# Reshaping an antibody Fv against a bacterial cupin

The target is a bacterial Cupin 2 conserved barrel domain-containing protein.

Target sequence: MAIIRIYTGPDGKSHFQDVEPKLEPRGDQSESAELIPGSGIVIRRFEPKRTNPWHHAPGRYAVFTLSGAVDIEIGDGTVRRLGSGDILIAEDLTGQGHATREVGPESRVSIFVPLP

Starting Fv, numbered sequentially along each chain: VH: QITLKESGPTLVKPTQTLTLTCSFSGFSLTDINVGVGWIRQPPGKALEWLALIRGDDVKHHTTSLKTRLTISKDTSKNQVVLTMTNMDPVDTATYYCARASREGPPAPWSYGIWGQGTTVTVSS VL: ELVLTQPPSVSAAPGQKVTISCSGSSSNTGLLGVSWYQQLPGTAPKLLIYDDDDRASGIPDRFSGSKSGTSATLGITGLQTGDEADYYCGTMPAGSTVYVFGGGTELTVL

Folding the sequences together gives this model.
Amino acid sequence: MAIIRIYTGPDGKSHFQDVEPKLEPRGDQSESAELIPGSGIVIRRFEPKRTNPWHHAPGRYAVFTLSGAVDIEIGDGTVRRLGSGDILIAEDLTGQGHATREVGPESRVSIFVPLP
Amino acid sequence: QITLKESGPTLVKPTQTLTLTCSFSGFSLTDINVGVGWIRQPPGKALEWLALIRGDDVKHHTTSLKTRLTISKDTSKNQVVLTMTNMDPVDTATYYCARASREGPPAPWSYGIWGQGTTVTVSS
Amino acid sequence: ELVLTQPPSVSAAPGQKVTISCSGSSSNTGLLGVSWYQQLPGTAPKLLIYDDDDRASGIPDRFSGSKSGTSATLGITGLQTGDEADYYCGTMPAGSTVYVFGGGTELTVL
């Protein structure tokens, strides 16, 4: 499982950041991080090889990929692959943004959660 | 028709800086989906990728040589320049420039059109 | 760093089929797409296959590519003596901005 944040830097370009949740023991043989409020869920399915040309995030989202995978490119040419079990925190609300391509052959299914 | 041609010195002494120019025609280096890369091949050995410059001026360099390599372009002259510092006899190779392209990000790059290469010998 | 391993040499008779493998290092990083290049003796490389299995313009369909996991294969059917060359794979791994060539494979047509 990877948690990847994408955000707009001072250069006006998107950047990737690996995120480590601050997990704290709960005393019941489990750990949890701090609550992150979200306003709901949207389930989306994407056709293989679908592309989304350069765009920035329309709002802050947490995106949970359940199956399939997507490639995400940012302005410096770096490409990250997010597959099943990976989480994207999309926060590149301005600037050049990013582009995506669905990996296939499996359709990607993801849950989108708008964040405040 | 798209062509690329390498030019520069054929003999360089150890410790000197090599400067190679790729002169190209038939395309403009202004598109994020187009680039010019440099690849070298020591005599009898494998291809080694060195660097890429994109039409939007984004640059990438092979990790092992990153501190020795500089790549730049002059869009008005249709030229790309590679500079490699502190040359050593192990850097003796044929140096190629090649046009890189892709169908769109994040589609993969490929090197579809190559120059003929220029042989650089590093010797005292 | 990604290392692409190819067999040093392969051989087959005219008219036969040969395959050339290209394997990534043990690290399981996604490959964005594999290209294959032919280098005839004394010439610059020539693109054969890009994006795993797409043929470059003018390349006959007896050349084919495929990829699974971190391994890729170039297939050549109906071998001709003019196919004697060195063959290189190339790719860029996800999470990286560098391109990598394989070590090359010398094809001999006997």

All structures and binding effects described here were predicted by computation, and none was measured.

## CDR-L1 beside the target's V79

The first mutant, light-chain L32F, was predicted to destabilize the complex. The original leucine in CDR-L1 rested against the target's V79, a hydrophobic strand residue. With phenylalanine, no reliable binding pose emerged, so a poor fit of the rigid ring is only a guess. The starting Fv remained the working design.

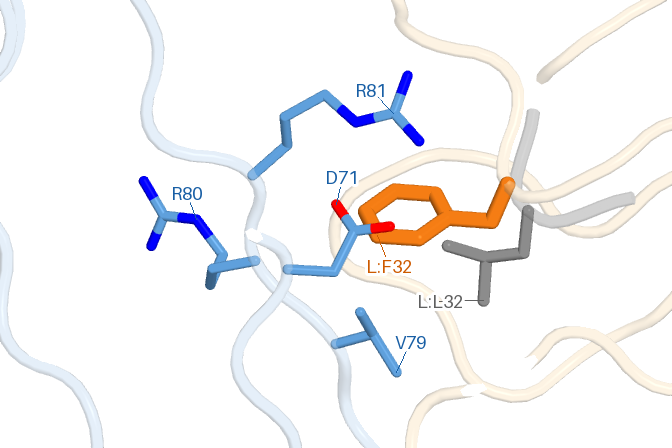
Light-chain L32F near target D71, V79, R80 and R81, with the old side chain gray, the new one orange and target residues blue. These views use one predicted model apiece and draw its polar contacts as dashes; the text counts only contacts that most of the models share.

## CDR-H3 and its neighbors around the target's E73

Heavy-chain P106F performed about the same as the working design in silico. The CDR-H3 proline lay across the target's D71, E73, V79, A99, T100 and R101. Phenylalanine covered the same patch, reached I72 too, and hydrogen-bonded to E73 through its backbone.

Elsewhere, heavy-chain D56 gained a salt bridge to target K13 and heavy-chain V58 packed against that lysine, but heavy-chain R54 came near its like charge and lost a salt bridge to target E73. Light-chain D51 lost its salt bridge to target R101, and light-chain G95 its backbone hydrogen bond to target V79. Gains and losses may have cancelled, and the replacement was not kept.

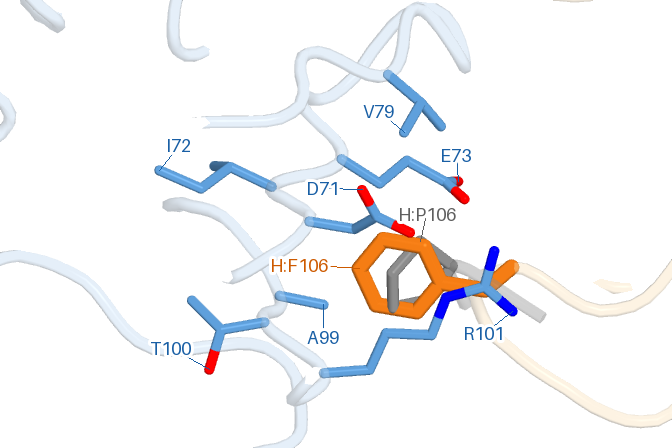
Heavy-chain P106F among target D71, I72, E73, V79 and A99 to R101.

Heavy-chain P106A was predicted to stabilize the complex and entered the working design. Alanine covered less than proline, touching the target's D71, T100 and R101, but it too made the backbone hydrogen bond to E73. Proline has no amide hydrogen to donate, so its removal plausibly allowed this bond, and alanine supplied it without the salt-bridge losses seen with phenylalanine. The gain came even though heavy-chain R54 lost a hydrogen bond to the target's G75 backbone and light-chain K67 approached the like charge of target R81.

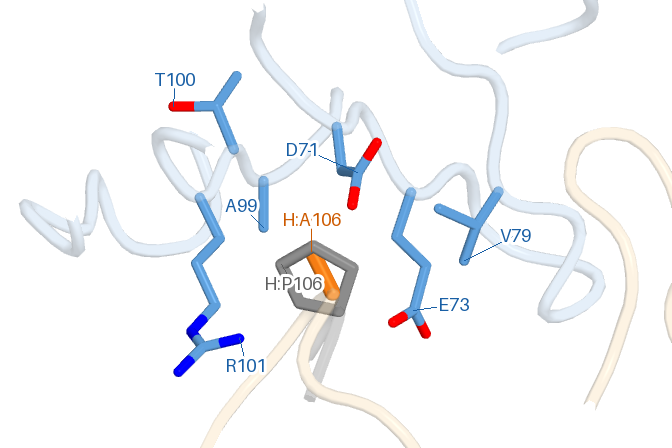
Heavy-chain P106A among target D71, E73, V79 and A99 to R101.

Heavy-chain E103F+P105T with light-chain A94Y+S96G was strongly disfavored by the calculation and was dropped. Heavy-chain P105 had leaned on the target's W54 and A99, while heavy-chain E103 only grazed target R101. In CDR-L3, light-chain A94 and S96 had brushed the target strand running from G77 to R81. The mutant could not be placed on the target with confidence, and no single replacement can be blamed.

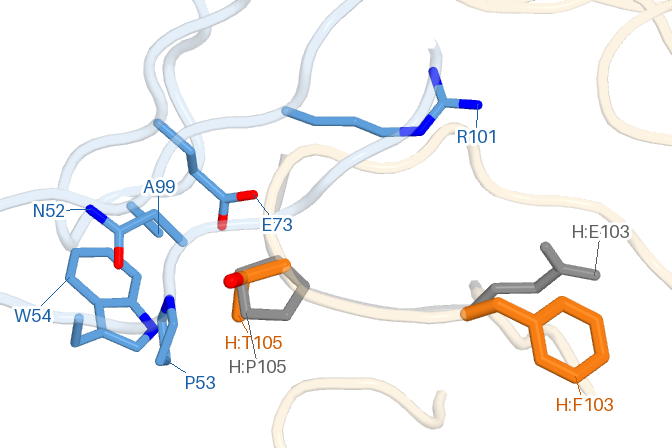
Heavy-chain E103F+P105T near target N52, P53, W54, E73, A99 and R101.

Heavy-chain R102K outperformed the working design in silico and was carried forward. Both arginine and lysine formed a salt bridge from CDR-H3 to the target's E73. The differences lay elsewhere: heavy-chain R54 recovered its hydrogen bond to the target's G75 backbone, and light-chain T97 gained contact with target G77. The slimmer lysine may have let neighboring loops settle while preserving the charge pair.

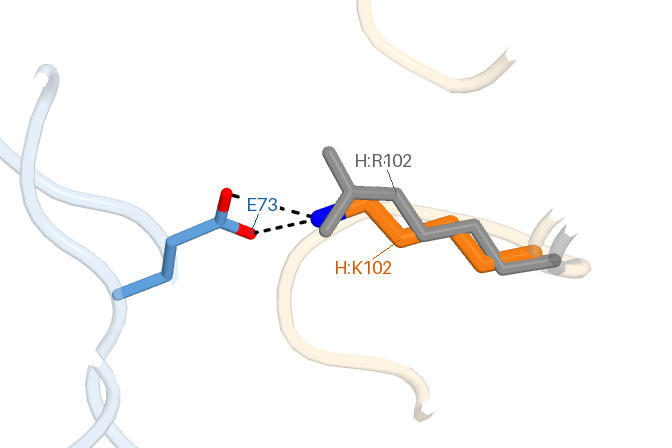
Heavy-chain R102K beside target E73.

Heavy-chain K102R+A106Q+A107E with light-chain A94Y was predicted to destabilize the complex greatly. In the working design, heavy-chain K102 and the A106 backbone both engaged target E73, heavy-chain A107 lay against target R101, and light-chain A94 skimmed target V79. No dependable pose was found for the mutant. Longer side chains in place of the alanines could have crowded the interface, but their effects cannot be separated, and none of the replacements was kept.

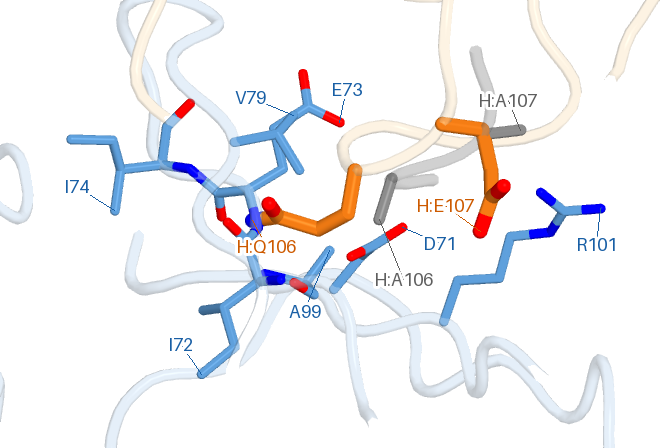
Heavy-chain A106Q+A107E, laid onto the earlier design's pose, near target D71 to I74, V79, A99 and R101.

Heavy-chain K102H+P105V+A107N with light-chain L31E underperformed by a wide margin in silico and was also discarded. Heavy-chain K102 had paired with target E73, and heavy-chain A107 had met target R101. Heavy-chain P105 had made only glancing contacts, including with target W54, as had light-chain L31 with target R81. Histidine is mostly uncharged at neutral pH, so a weakened salt bridge is one possible cause, but the mutant's pose was too uncertain to show it.

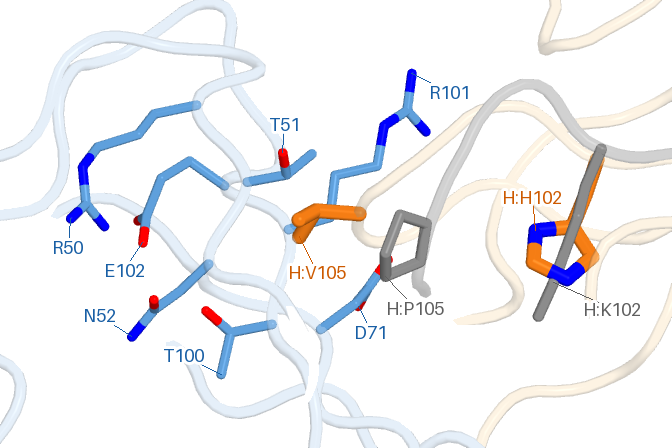
Heavy-chain K102H+P105V, laid onto the earlier design's pose, near target R50 to N52, D71 and T100 to E102.

## The loops along the target's D76 to R81

Light-chain L32W+D51N+G95K+S96W was heavily disfavored by the calculation, leaving the working design unchanged. Light-chain W32 kept leucine's contact with target V79 and added a hydrogen bond to target D71. In CDR-L2, however, D51 had formed salt bridges with the target's K49 and R101, whereas neutral asparagine scarcely reached R101.

Light-chain K95 preserved glycine's backbone hydrogen bond to target V79 but pressed a positive charge against target R80. Light-chain W96 found no lasting contact where serine had made faint ones. Lost charge pairs and new repulsion are reasonable suspects, although neither was tested alone.

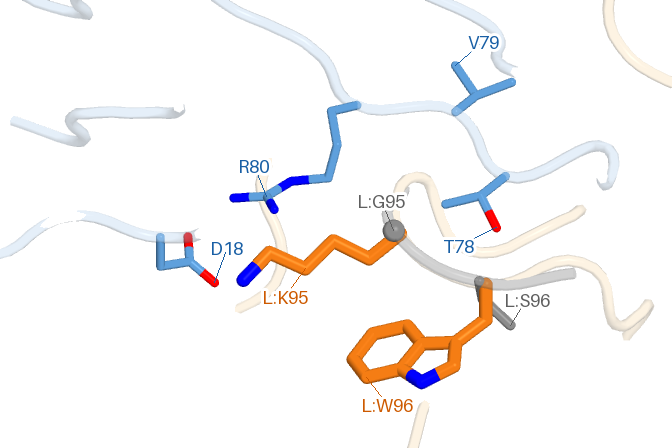
Light-chain G95K+S96W near target D18, T78, V79 and R80.

Light-chain T97R underperformed in silico and was not adopted. Threonine in CDR-L3 had rested on the target's D76, G77 and T78. Arginine retained those contacts and added a salt bridge to D76, so the contacts do not explain the result. In general, a new charge pair does not always repay the cost of shedding water and immobilizing a long side chain.

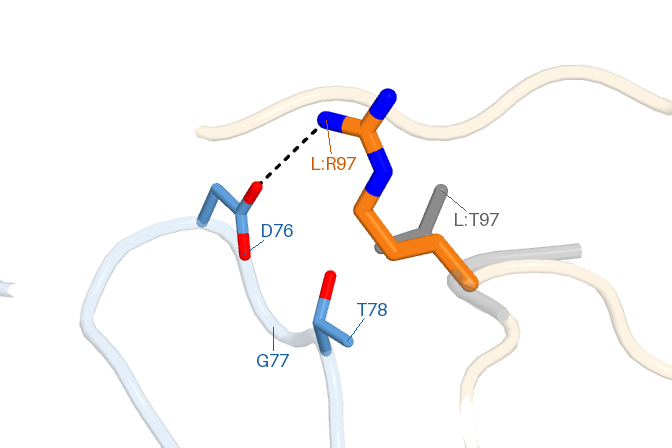
Light-chain T97R beside target D76, G77 and T78.

Heavy-chain V58I+K102R with light-chain A94S+T97R was favored by the calculation and became the working design. In CDR-H2, heavy-chain I58 lay against target D76 as valine had, and heavy-chain R102 maintained the salt bridge to target E73. Where alanine had merely skimmed target V79, light-chain S94 hydrogen-bonded to the target's R81 backbone. Light-chain R97 kept threonine's packing and engaged target D76 through both a salt bridge and a hydrogen bond to its backbone.

Nearby, the light-chain L31 backbone bonded to target R81, and light-chain L32 packed against the same arginine. Heavy-chain P105 took over from heavy-chain I32 against target W54, while heavy-chain R54 and H60 lost hydrogen bonds to the target backbone at G75 and D76. Since T97R alone had been disfavored, and lysine had beaten arginine at heavy-chain 102, the gain presumably depended on the other replacements or on the combination. None can be credited individually.

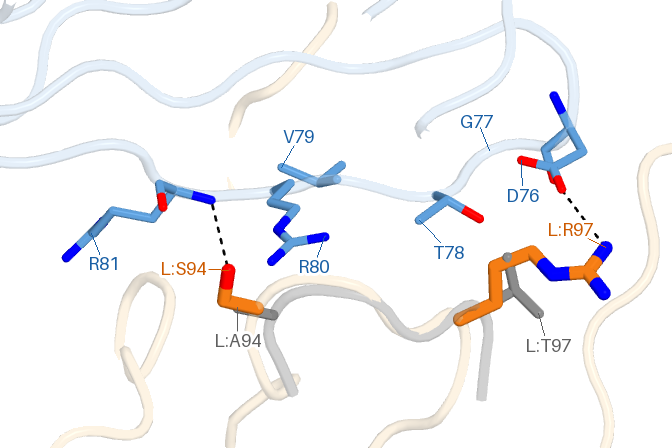
Light-chain A94S+T97R along target D76 to R81.

## The heavy-chain loops CDR-H2 and CDR-H3

Heavy-chain K59T left the predicted stability of the complex essentially unchanged and was not retained. Neither lysine nor threonine at this CDR-H2 position made persistent contact with the target, which probably explains the indifference.

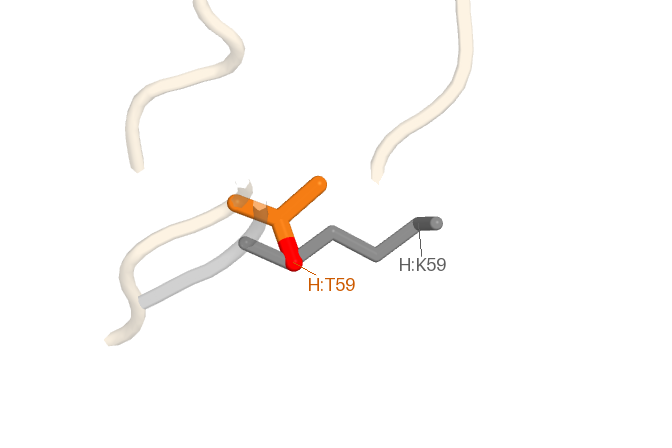
Heavy-chain K59T, with no target residue close enough to be drawn.

Heavy-chain R102Y was predicted to destabilize the complex severely, so arginine stayed. Tyrosine hardly reached the target's E73, where arginine had made a salt bridge, and light-chain R97 also lost its packing against target G77. Read alongside the lysine mutant, this suggests that positive charge was the important property at this position.

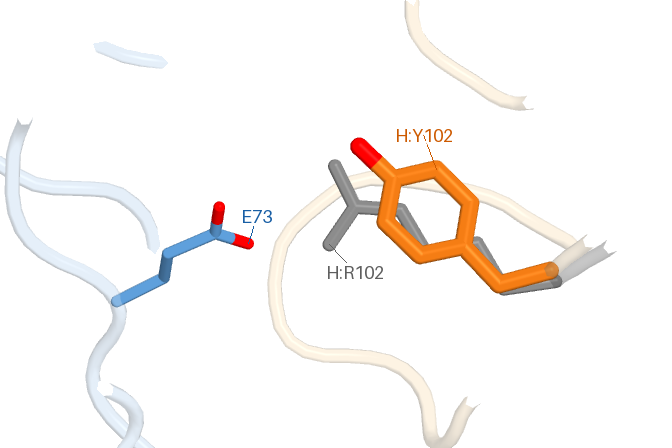
Heavy-chain R102Y beside target E73.

Heavy-chain A106P, a return to the starting residue, fell far below the working design in silico and was rejected. Alanine had touched the target's T100 and R101 and bonded to E73 through its backbone. Proline spread over the target's D71, E73, V79 and A99 as well, but gave up that bond. The comparison had now run in both directions, supporting the inference that a free backbone amide was worth more here than broader packing.

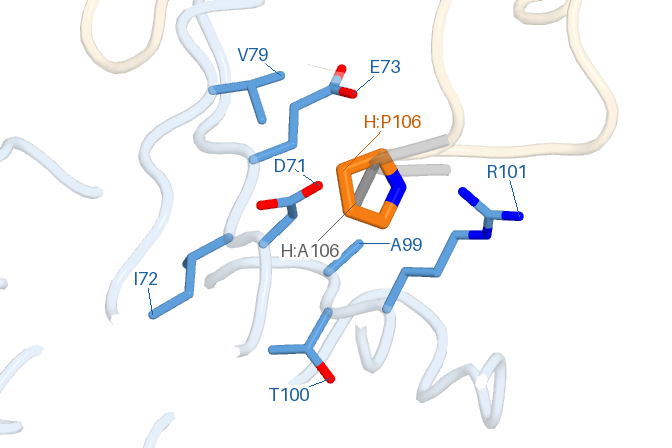
Heavy-chain A106P among target D71, I72, E73, V79 and A99 to R101.

## CDR-L3 and CDR-L1 near the target's V79 and R81

Light-chain S94F was strongly disfavored by the calculation, and serine was retained. Its hydroxyl had bonded to the target's R81 backbone, which a phenylalanine side chain cannot do. The mutant gave no trustworthy pose, as had happened with both combinations containing tyrosine here. Because alanine had been tolerated without that bond, limited room for an aromatic ring is a plausible explanation.

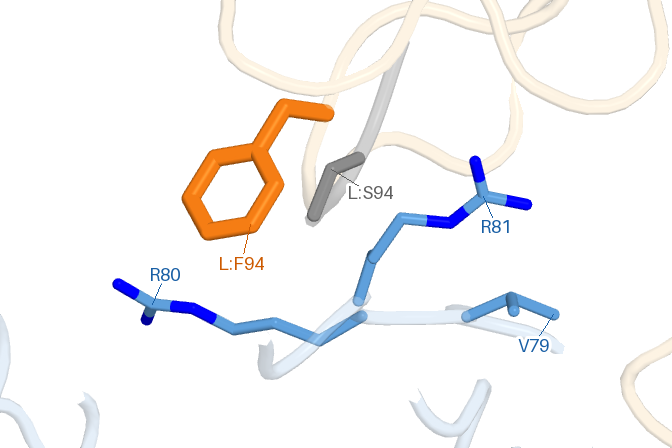
Light-chain S94F, laid onto the earlier design's pose, near target V79, R80 and R81.

Light-chain L32Q greatly underperformed in silico and was set aside. Leucine had packed against the target's V79 and R81, whereas glutamine kept only V79. A polar amide probably suited valine and the hydrocarbon stem of arginine less well. Phenylalanine had also been disfavored, so leucine's shape may have mattered along with its hydrophobicity.

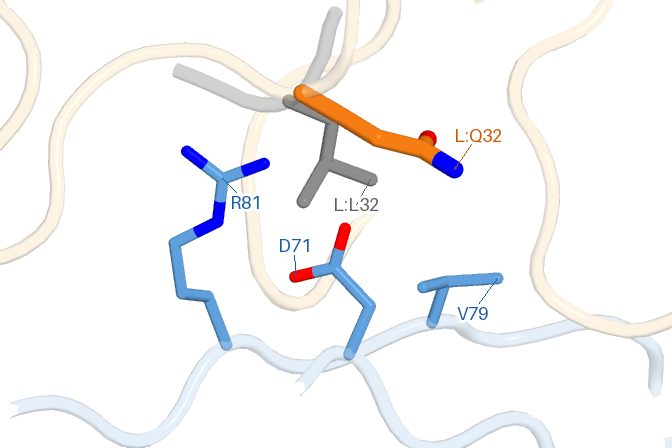
Light-chain L32Q near target D71, V79 and R81.

Light-chain S96N was predicted to destabilize the complex sharply, and the working design stood. Serine had lightly touched the target's T78 and V79, while asparagine grazed only V79, and neighboring light-chain R97 lost its packing against target G77. These small changes do not readily explain so large an effect, though serine may have helped shape the loop.

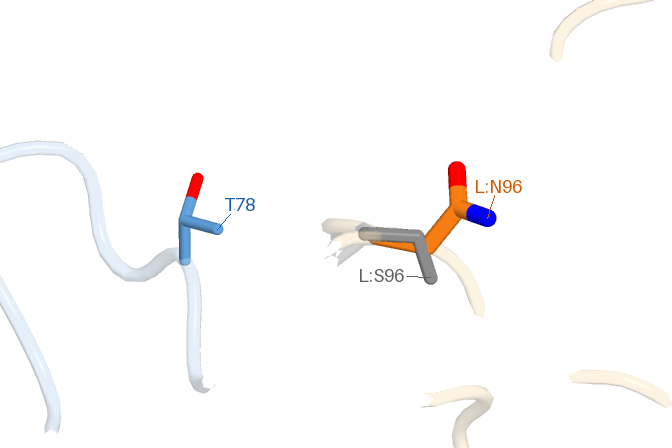
Light-chain S96N beside target T78.

## The whole interface

The best design overall carried heavy-chain V58I+P106A and light-chain A94S+T97R, with heavy-chain 102 back at its original arginine. It far outperformed the starting Fv in silico, and its interface was predicted with confidence.

Its sequence: VH: QITLKESGPTLVKPTQTLTLTCSFSGFSLTDINVGVGWIRQPPGKALEWLALIRGDDIKHHTTSLKTRLTISKDTSKNQVVLTMTNMDPVDTATYYCARASREGPAAPWSYGIWGQGTTVTVSS VL: ELVLTQPPSVSAAPGQKVTISCSGSSSNTGLLGVSWYQQLPGTAPKLLIYDDDDRASGIPDRFSGSKSGTSATLGITGLQTGDEADYYCGTMPSGSRVYVFGGGTELTVL

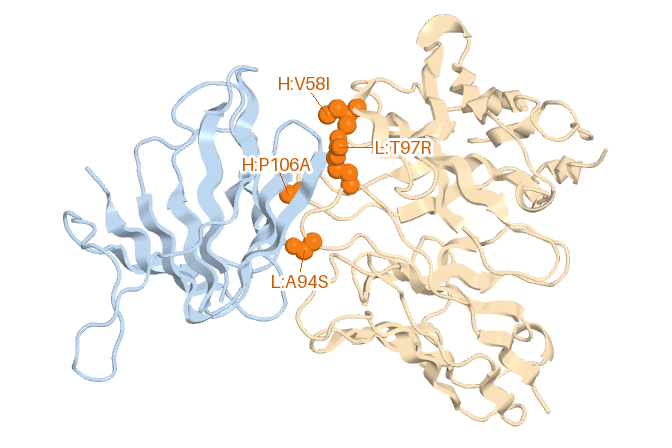
The whole final complex, with the target pale blue, the binder pale orange and side chains that differ from the start as orange spheres.

The predictions favor a binder that surrounds the target's E73 with positive charge and a backbone hydrogen-bond donor. That means arginine at heavy-chain 54, arginine or lysine at heavy-chain 102, and a small residue with a free amide, such as alanine, at heavy-chain 106. Beside these, heavy-chain P105 and A107 packed against target W54 and R101 respectively, and the acidic light-chain D51 paired with target K49 and R101, although these positions were never changed alone.

Along the target's D76 to R81, the calculations favor leucine at light-chain 32, a small residue such as serine at light-chain 94, and serine at light-chain 96, with light-chain G95 pairing backbone to backbone with target V79. An aliphatic residue at heavy-chain 58 and arginine at light-chain 97 met target D76, but that arginine was favored only in combination.

The predictions argue against proline at heavy-chain 106, an uncharged residue at heavy-chain 102, an aromatic ring at light-chain 94, phenylalanine or glutamine at light-chain 32, and asparagine at light-chain 96. On this surface they tend to favor preserved charge pairs and backbone hydrogen bonds over added bulk.